# Refining a minibinder against RecX

Our target was the regulatory protein RecX from Flavobacterium.

Target sequence: MNMIPQAIDLIVVHLITHNFLNEERFARSFARGKHRFKKWGRFRIESELKSRHISSYNITKALQEIPKEVYWTTFHELAEKHWESIKIQNLQQKRKKFCDFLLRKGYETSLIFEKLNDLEKGITSEW

Starting binder: QSLSPYTKSIILSVALRRYLRRLARAAARLAAADDDDDDELDDIQDDIDNAAEDFQWALRLVSQ

Modelled complex:
């Protein structure tokens, strides 16, 4: 019976997930909380919900919990704070550390590169 | 809906084992990380917090 522990794990995951009464409500609460408190981007929120066996339909509903304006504001504040916190003098190394951080948080590459370009102009003008 | 004490004990045992396994993985990542890799350390902390939140859900389930 090599599969008995795996079957128990699946049953427990199912019971935990469905005890929240509604998969959509769980997914919405998860997305809202992780974005608000951990500043996660959409790709990371989606990946974590998939690992919890949330349907694609409910993941789409969950991401709607984060208004575009809130997502934009959170991203820019996080990016600006992180850029200033990196004390590496080599600009190429600073860029890589910045991008890797925001990618780990789950933000879109185009958004990250656009912000990087804006931040580099700010550093140049601080003379 | 009420769960039996036996079922509650099974849920807690599985949830605790999952939590401890995730902490062991985080410890391995911490041991492998450079002390000054702030971004990796932040991500390890995120994983620990996420694991603790999942365990707290199991505790709430069995407390009903």
């Amino acid at each position: 019976m090599n599969m008995i522990p795996q079957a128990i794990d699946l049953i427990v995951v199912h019971l935990i997930t469905h005890n929240f009464l509604n998969e959509e409500r769980f997914a919405r609460s998860f997305a809202r909380g992780k974005h608000r408190f951990k500043k996660w981007g959409r790709f990371r929120i989606e990946s974590e919900l998939k690992s919890r066996h949330i349907s694609s339909y409910n993941i789409t509903k969950a991401l709607q919990e984060i208004p575009k304006e809130v997502y934009w504001t959170t991203f820019h504040e996080l990016a600006e704070k992180h850029w200033e916190s990196i004390k590496i003098q080599n600009l190429q190394q600073k860029r890589k550390k910045f991008c890797d951080f925001l990618l780990r948080k789950g933000y879109e590459t185009s958004l990250i590169f656009e912000k990087l370009n804006d931040l580099e102009k700010g550093i140049t003008s601080e003379w | 809906q009420s769960l039996s004490p036996y079922t509650k004990s099974i849920i807690l045992s599985v949830a605790l084992r999952r939590y401890l396994r995730r902490l062991a993985r985080a410890a391995a990542r911490l041991a492998a990380a450079d002390d000054d890799d702030d971004d990796e350390l932040d991500d390890i902390q995120d994983d620990i917090d996420n694991a603790a939140e999942d365990f707290q859900w199991a505790l709430r389930l069995v407390s009903q």

Every structure and binding outcome here was predicted by computer, and none was measured.

## 1. V14K and D46V

We begin with V14K and D46V, whose predicted effect on binding was unfavorable. In the starting binder, V14 on helix 1 rested against target I8, D9 and V12. On helix 2, D46 formed salt bridges with target K38, R44 and K105 and a hydrogen bond with W40. The candidate could not be placed reliably, but valine offers none of that polar chemistry. The starting design remained the incumbent, our best so far.

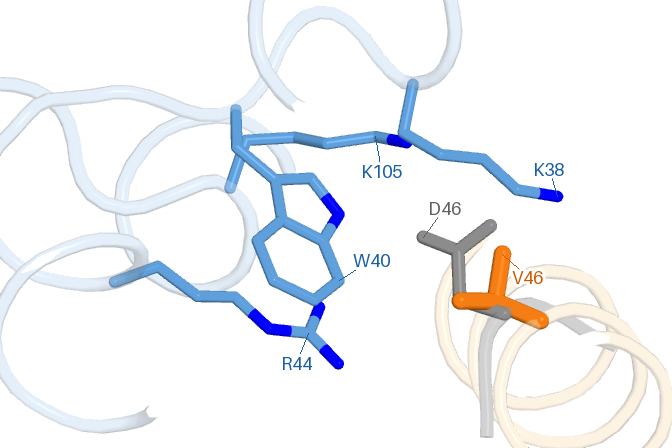
D46V laid onto the earlier pose, with the old side chain gray, the new one orange, and target K38, W40, R44 and K105 blue. These views use one predicted model apiece and draw its polar contacts as dashes; the discussion ignores those that don't recur across predictions.

## 2. D46W and D54K

D46W with D54K likely made a looser binder than the incumbent, which stayed. No dependable complex emerged, so we can only reason from what was removed. Binder D46 had sat among positive charges, and D54, further along helix 2, had paired with target R52. Lysine there could have turned attraction into repulsion.

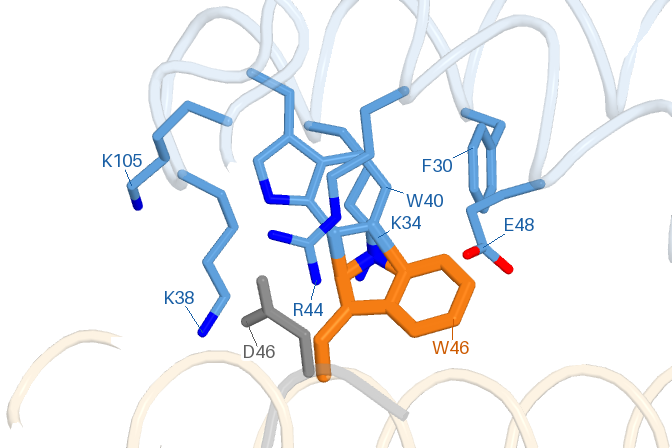
D46W with target residues including K38, W40, R44 and K105.

## 3. D37W and D46E

With D37W and D46E, the predicted association deteriorated, and neither change was kept. Binder D37, in the loop, had only grazed target K97, and the new contacts were uncertain. Notice that glutamate preserved the charge at position 46. Its extra length may have suited that site poorly, although the loop tryptophan could equally have been responsible.

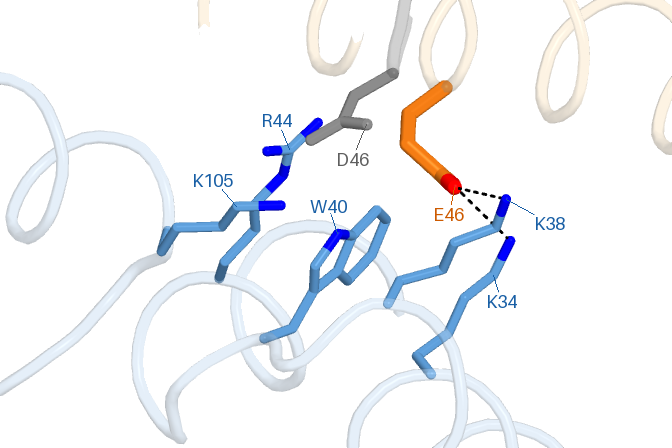
D46E with target K34, K38, W40, R44 and K105.

## 4. D49S and E53D

For D49S and E53D, the computed verdict was unfavorable, and the incumbent stood. On binder helix 2, D49 had formed a salt bridge with target K38, and E53 with target K34. The candidate's position was unresolved, but serine removed a charge and aspartate shortened a reach, so both pairings may have suffered.

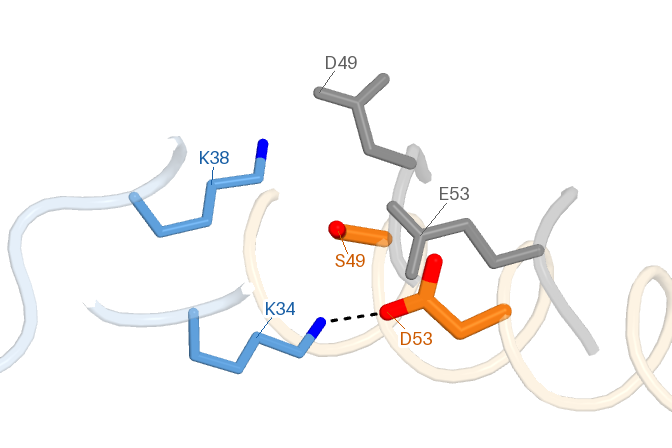
D49S and E53D with target K34 and K38.

## 5. L30A, E40V and D42E

L30A, E40V and D42E together were predicted to make a tighter binder, which became the incumbent. Binder position 30, on helix 1, had no lasting target contact before or after. On helix 2, V40 gave up the salt bridge to target R104 and merely brushed it, while E42 kept the bridge to target K105. Binder D46 also lost its bridge to target R44. These contacts do not explain the gain, and we cannot credit any single change.

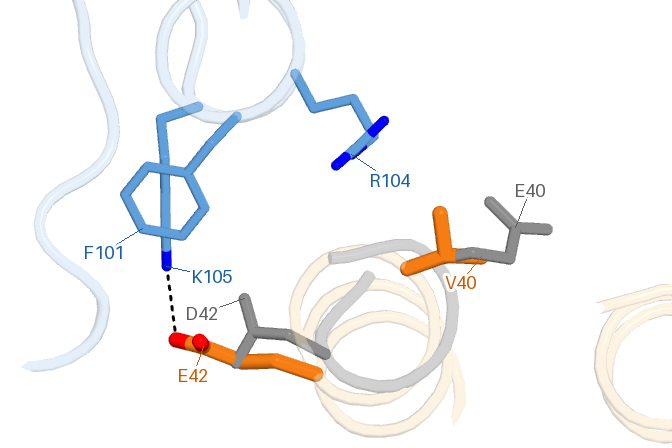
D42E and E40V with target F101, R104 and K105.

## 6. E42D and D49A

With E42D and D49A, the modelled association deteriorated sharply, and the candidate was dropped without a trustworthy placement. One change shortened the binder's acid facing target K105, and the other removed the acid facing target K38. Since the starting design had tolerated D42, suspicion fell more on D49A, though that was only an inference.

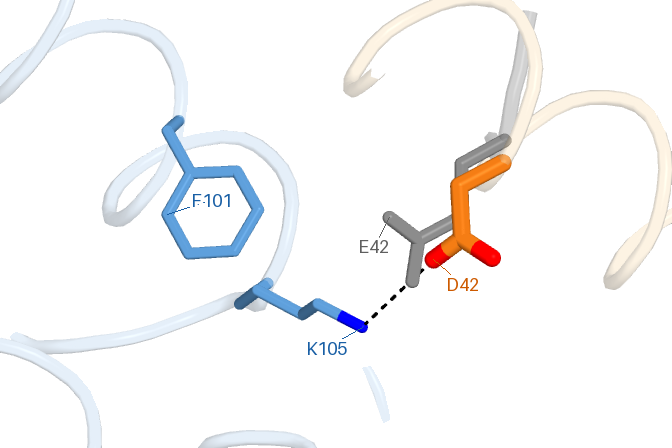
E42D with target F101 and K105.

## 7. D47N and N50T

D47N and N50T drew a favorable binding prediction, and both passed into the incumbent. Binder D47 had bridged to target R44 while lying near the like charge of target E48. Neutral N47 hydrogen bonded to R44, presumably without that repulsion.

One helical turn along, binder N50 had hydrogen bonded to target K34, E48 and R52. T50 kept the bond to K34 and nestled against target F30 and K34, as suits a side chain bearing both a hydroxyl and a methyl group. Elsewhere, binder I11 gained contact with target V12, binder D38 a salt bridge to target K97, and binder D46 a hydrogen bond to target W40, while binder W57 left target F20. Either change could have driven the improvement.

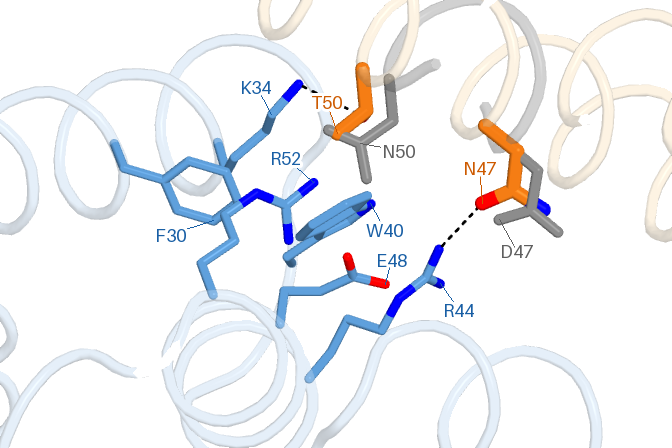
N50T and D47N with target F30, K34, W40, R44, E48 and R52.

## 8. V14I and R18Y

V14I and R18Y left predicted binding neither tighter nor looser, so the incumbent remained. On binder helix 1, I14 kept contact with target V12 but lost D9. Binder R18 had bridged to target D9 and leaned on V13, whereas tyrosine found no regular partner. The binder also shifted, separating its I11 from target V12 and its L61 from target I16. Apparently these contacts were dispensable.

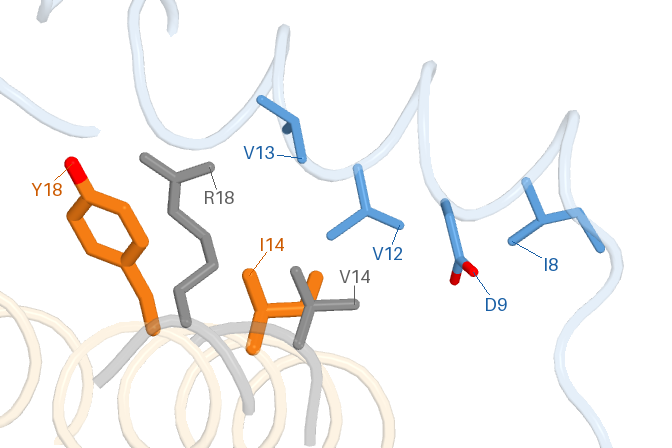
V14I and R18Y with target I8, D9, V12 and V13.

## 9. R18H, R22Y and D46W

With R18H, R22Y and D46W, the computed association fell steeply, leaving no credible bound arrangement and the same incumbent. Replacing binder R22 might have eased repulsion from target R52. But the candidate also gave up the arginine paired with target D9 and the aspartate holding target K38, W40 and K105. Because losing binder R18 had just been tolerated, D46W was a likelier cause than R18H.

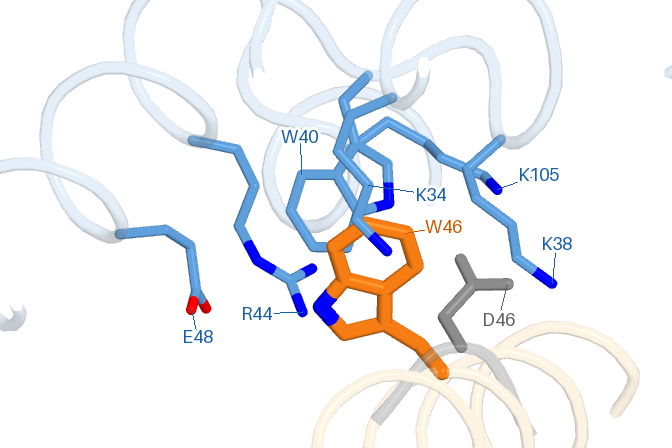
D46W laid onto the earlier pose, with target residues including K38, W40 and K105.

## 10. E53Q and D54S

The binding prediction for E53Q and D54S was strongly unfavorable, and both were discarded. These neighboring acids on binder helix 2 had paired with target K34 and R52, respectively. Their replacements were polar but uncharged, and the candidate had no convincing placement. Losing both attractions together may have unmoored this stretch of helix.

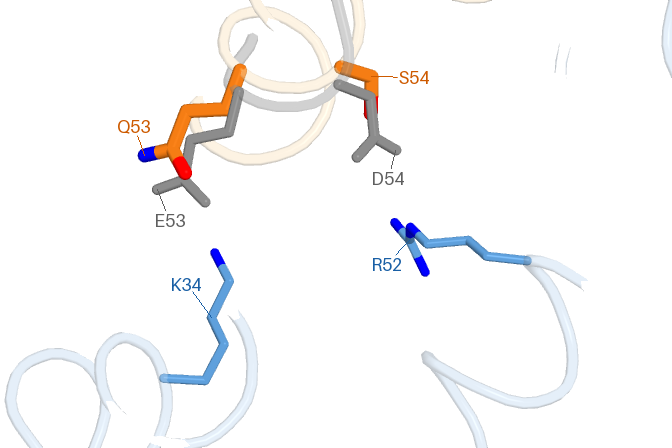
E53Q and D54S laid onto the earlier pose, with target K34 and R52.

## 11. V14I, Q45R and W57Y

V14I, Q45R and W57Y gave a binder expected to hold about as tightly as the incumbent, which was retained. Binder position 14 lost its contacts with target D9 and V12, and position 45 engaged nothing consistently in either form. Binder W57 had lain against target L21 and F26, while the smaller tyrosine kept only F26. Binder D37 also lost a bridge to target K97, and binder L61 its contact with target F20. Tryptophan, it seemed, was not essential here.

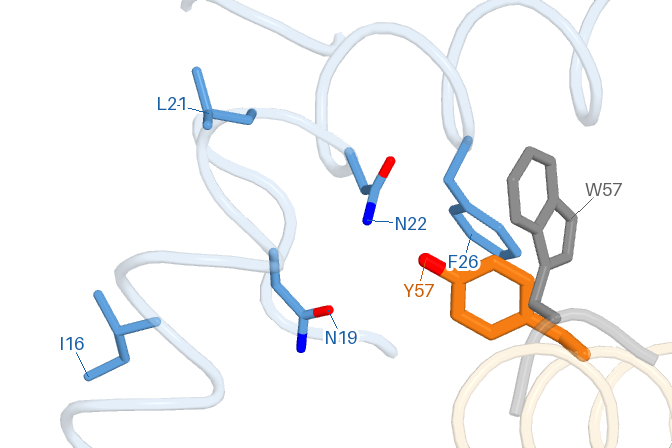
W57Y with target I16, N19, L21, N22 and F26.

## 12. E42A, D46N and E53P

With E42A, D46N and E53P, the predicted association worsened greatly, and nothing was carried forward. Between them, these binder acids had paired with target K105, K38 and K34. We had no reliable complex to inspect, but the lost charge offered one explanation. Proline offered another, since it lacks the backbone hydrogen that a helix needs for bonding.

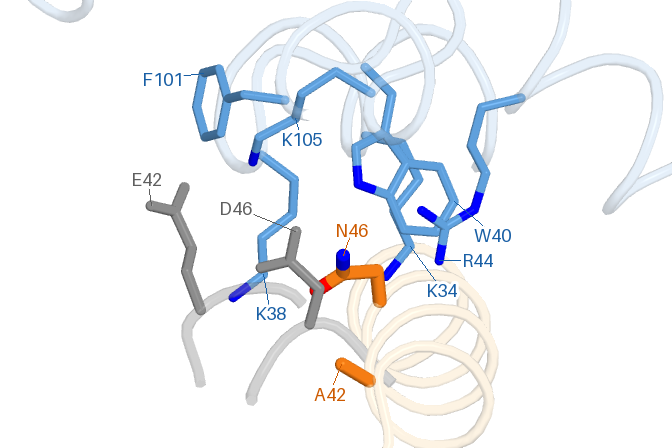
D46N and E42A laid onto the earlier pose, with target residues including K38, W40, F101 and K105.

## 13. V14Y, T50E and L61W

For V14Y, T50E and L61W, the computed effect on binding was heavily unfavorable, so the incumbent stayed. Binder Y14 met target I8 instead of D9 and V12, and binder W61 met target L15 instead of I16 and F20.

Now consider binder E50. It gained salt bridges to target K34 and R52 and touched W40, but it lost target F30 and lay near the negative E48. Binder D46 and D49 stopped packing against target K38, and D46 lost its hydrogen bond to target W40. The new bridges may have come at their neighbors' expense, though the bulky aromatics could also have hurt.

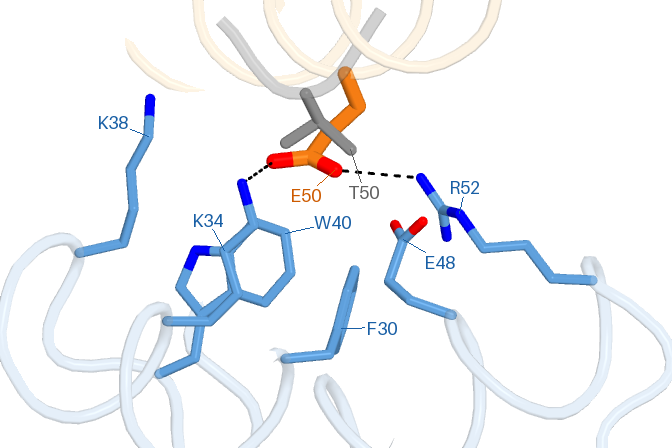
T50E with target F30, K34, K38, W40, E48 and R52.

## 14. R18Q and E53Q

R18Q and E53Q were predicted neither to tighten nor to loosen binding, and were not adopted. Binder Q18 only skimmed target D9, where arginine had made a salt bridge, and binder I11, V14 and L61 lost contact with target V12, D9 and I16, respectively. Binder Q53 replaced the bridge to target K34 with a hydrogen bond. Recall candidate 10, which also carried E53Q: its large decline now looked more attributable to D54S, or to losing both acids at once.

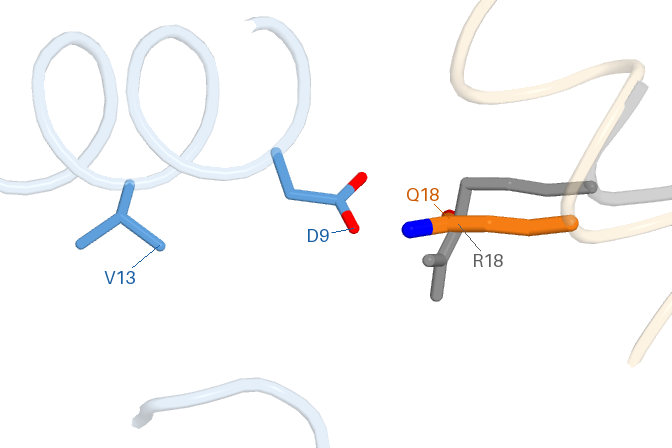
R18Q with target D9 and V13.

## 15. A15N and W57M

With A15N and W57M, the modelled association improved, giving us a new incumbent. On binder helix 1, N15 lightly touched target V13, where alanine had made no lasting contact. On helix 2, M57 lay against target L21 and F26, just as tryptophan had.

The differences appeared mostly elsewhere. Binder T7 and I11 gained target I16 as binder L61 lost it, and binder V14 gained target V13, while I11 and V14 both left target V12. Perhaps the slimmer, flexible methionine let helix 1 settle differently, but neither change was tested alone.

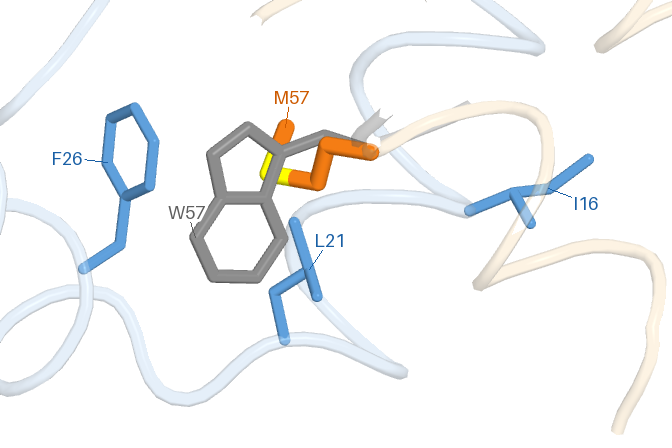
W57M with target I16, L21 and F26.

## 16. A33V and D35P

A33V and D35P received a neutral binding prediction, and the incumbent stood. Both positions lay in the binder's loop, with no persistent target contact before or after. That probably explained why even a backbone-stiffening proline made little difference.

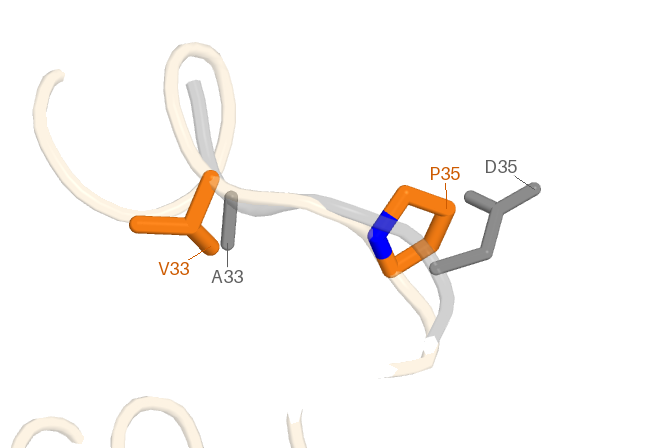
A33V and D35P, with no target residue near enough to be drawn.

## The final design and its lessons

Candidate 15 was the best overall, with predicted binding far better than at the start. It carried A15N, L30A, E40V, D42E, D47N, N50T and W57M.

Final sequence: QSLSPYTKSIILSVNLRRYLRRLARAAARAAAADDDDDDVLEDIQDNIDTAAEDFQMALRLVSQ

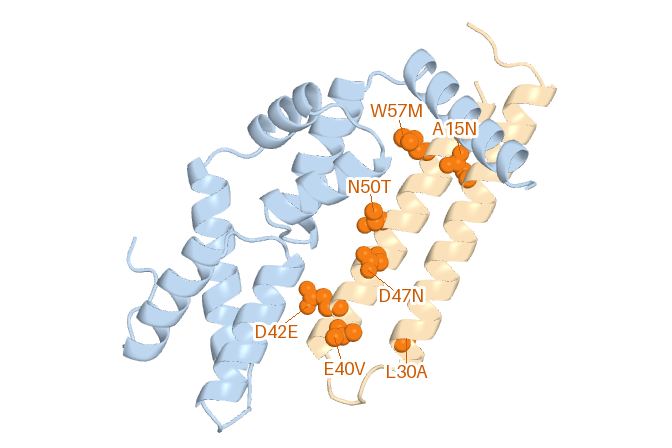
The whole final complex, with the target pale blue, the binder pale orange, and side chains that differ from the start as orange spheres.

So what did this target want? Above all, the predictions favored an acidic face on binder helix 2. In the final complex, binder D38 and D39 paired with target K97, E42 with target K105, and D43 with target R44. Further along, binder D46 paired with target K38 and K105, D49 with target K38, E53 with target K34, and D54 with target R52.

Near target E48, however, they favored neutral binder side chains: asparagine at 47, and a compact threonine at 50 against target F30, K34 and W40. Nonpolar contacts completed the interface, with binder M57 on target L21 and F26, binder L3 and L61 on target F20, binder T7 and I11 on target I16, and binder V14 on target V13.

What to avoid was less certain, because changes always came in groups. Still, the predictions went against every candidate that replaced binder D46, D49 or D54, and against combining an acid at 50 with large aromatics at 14 and 61.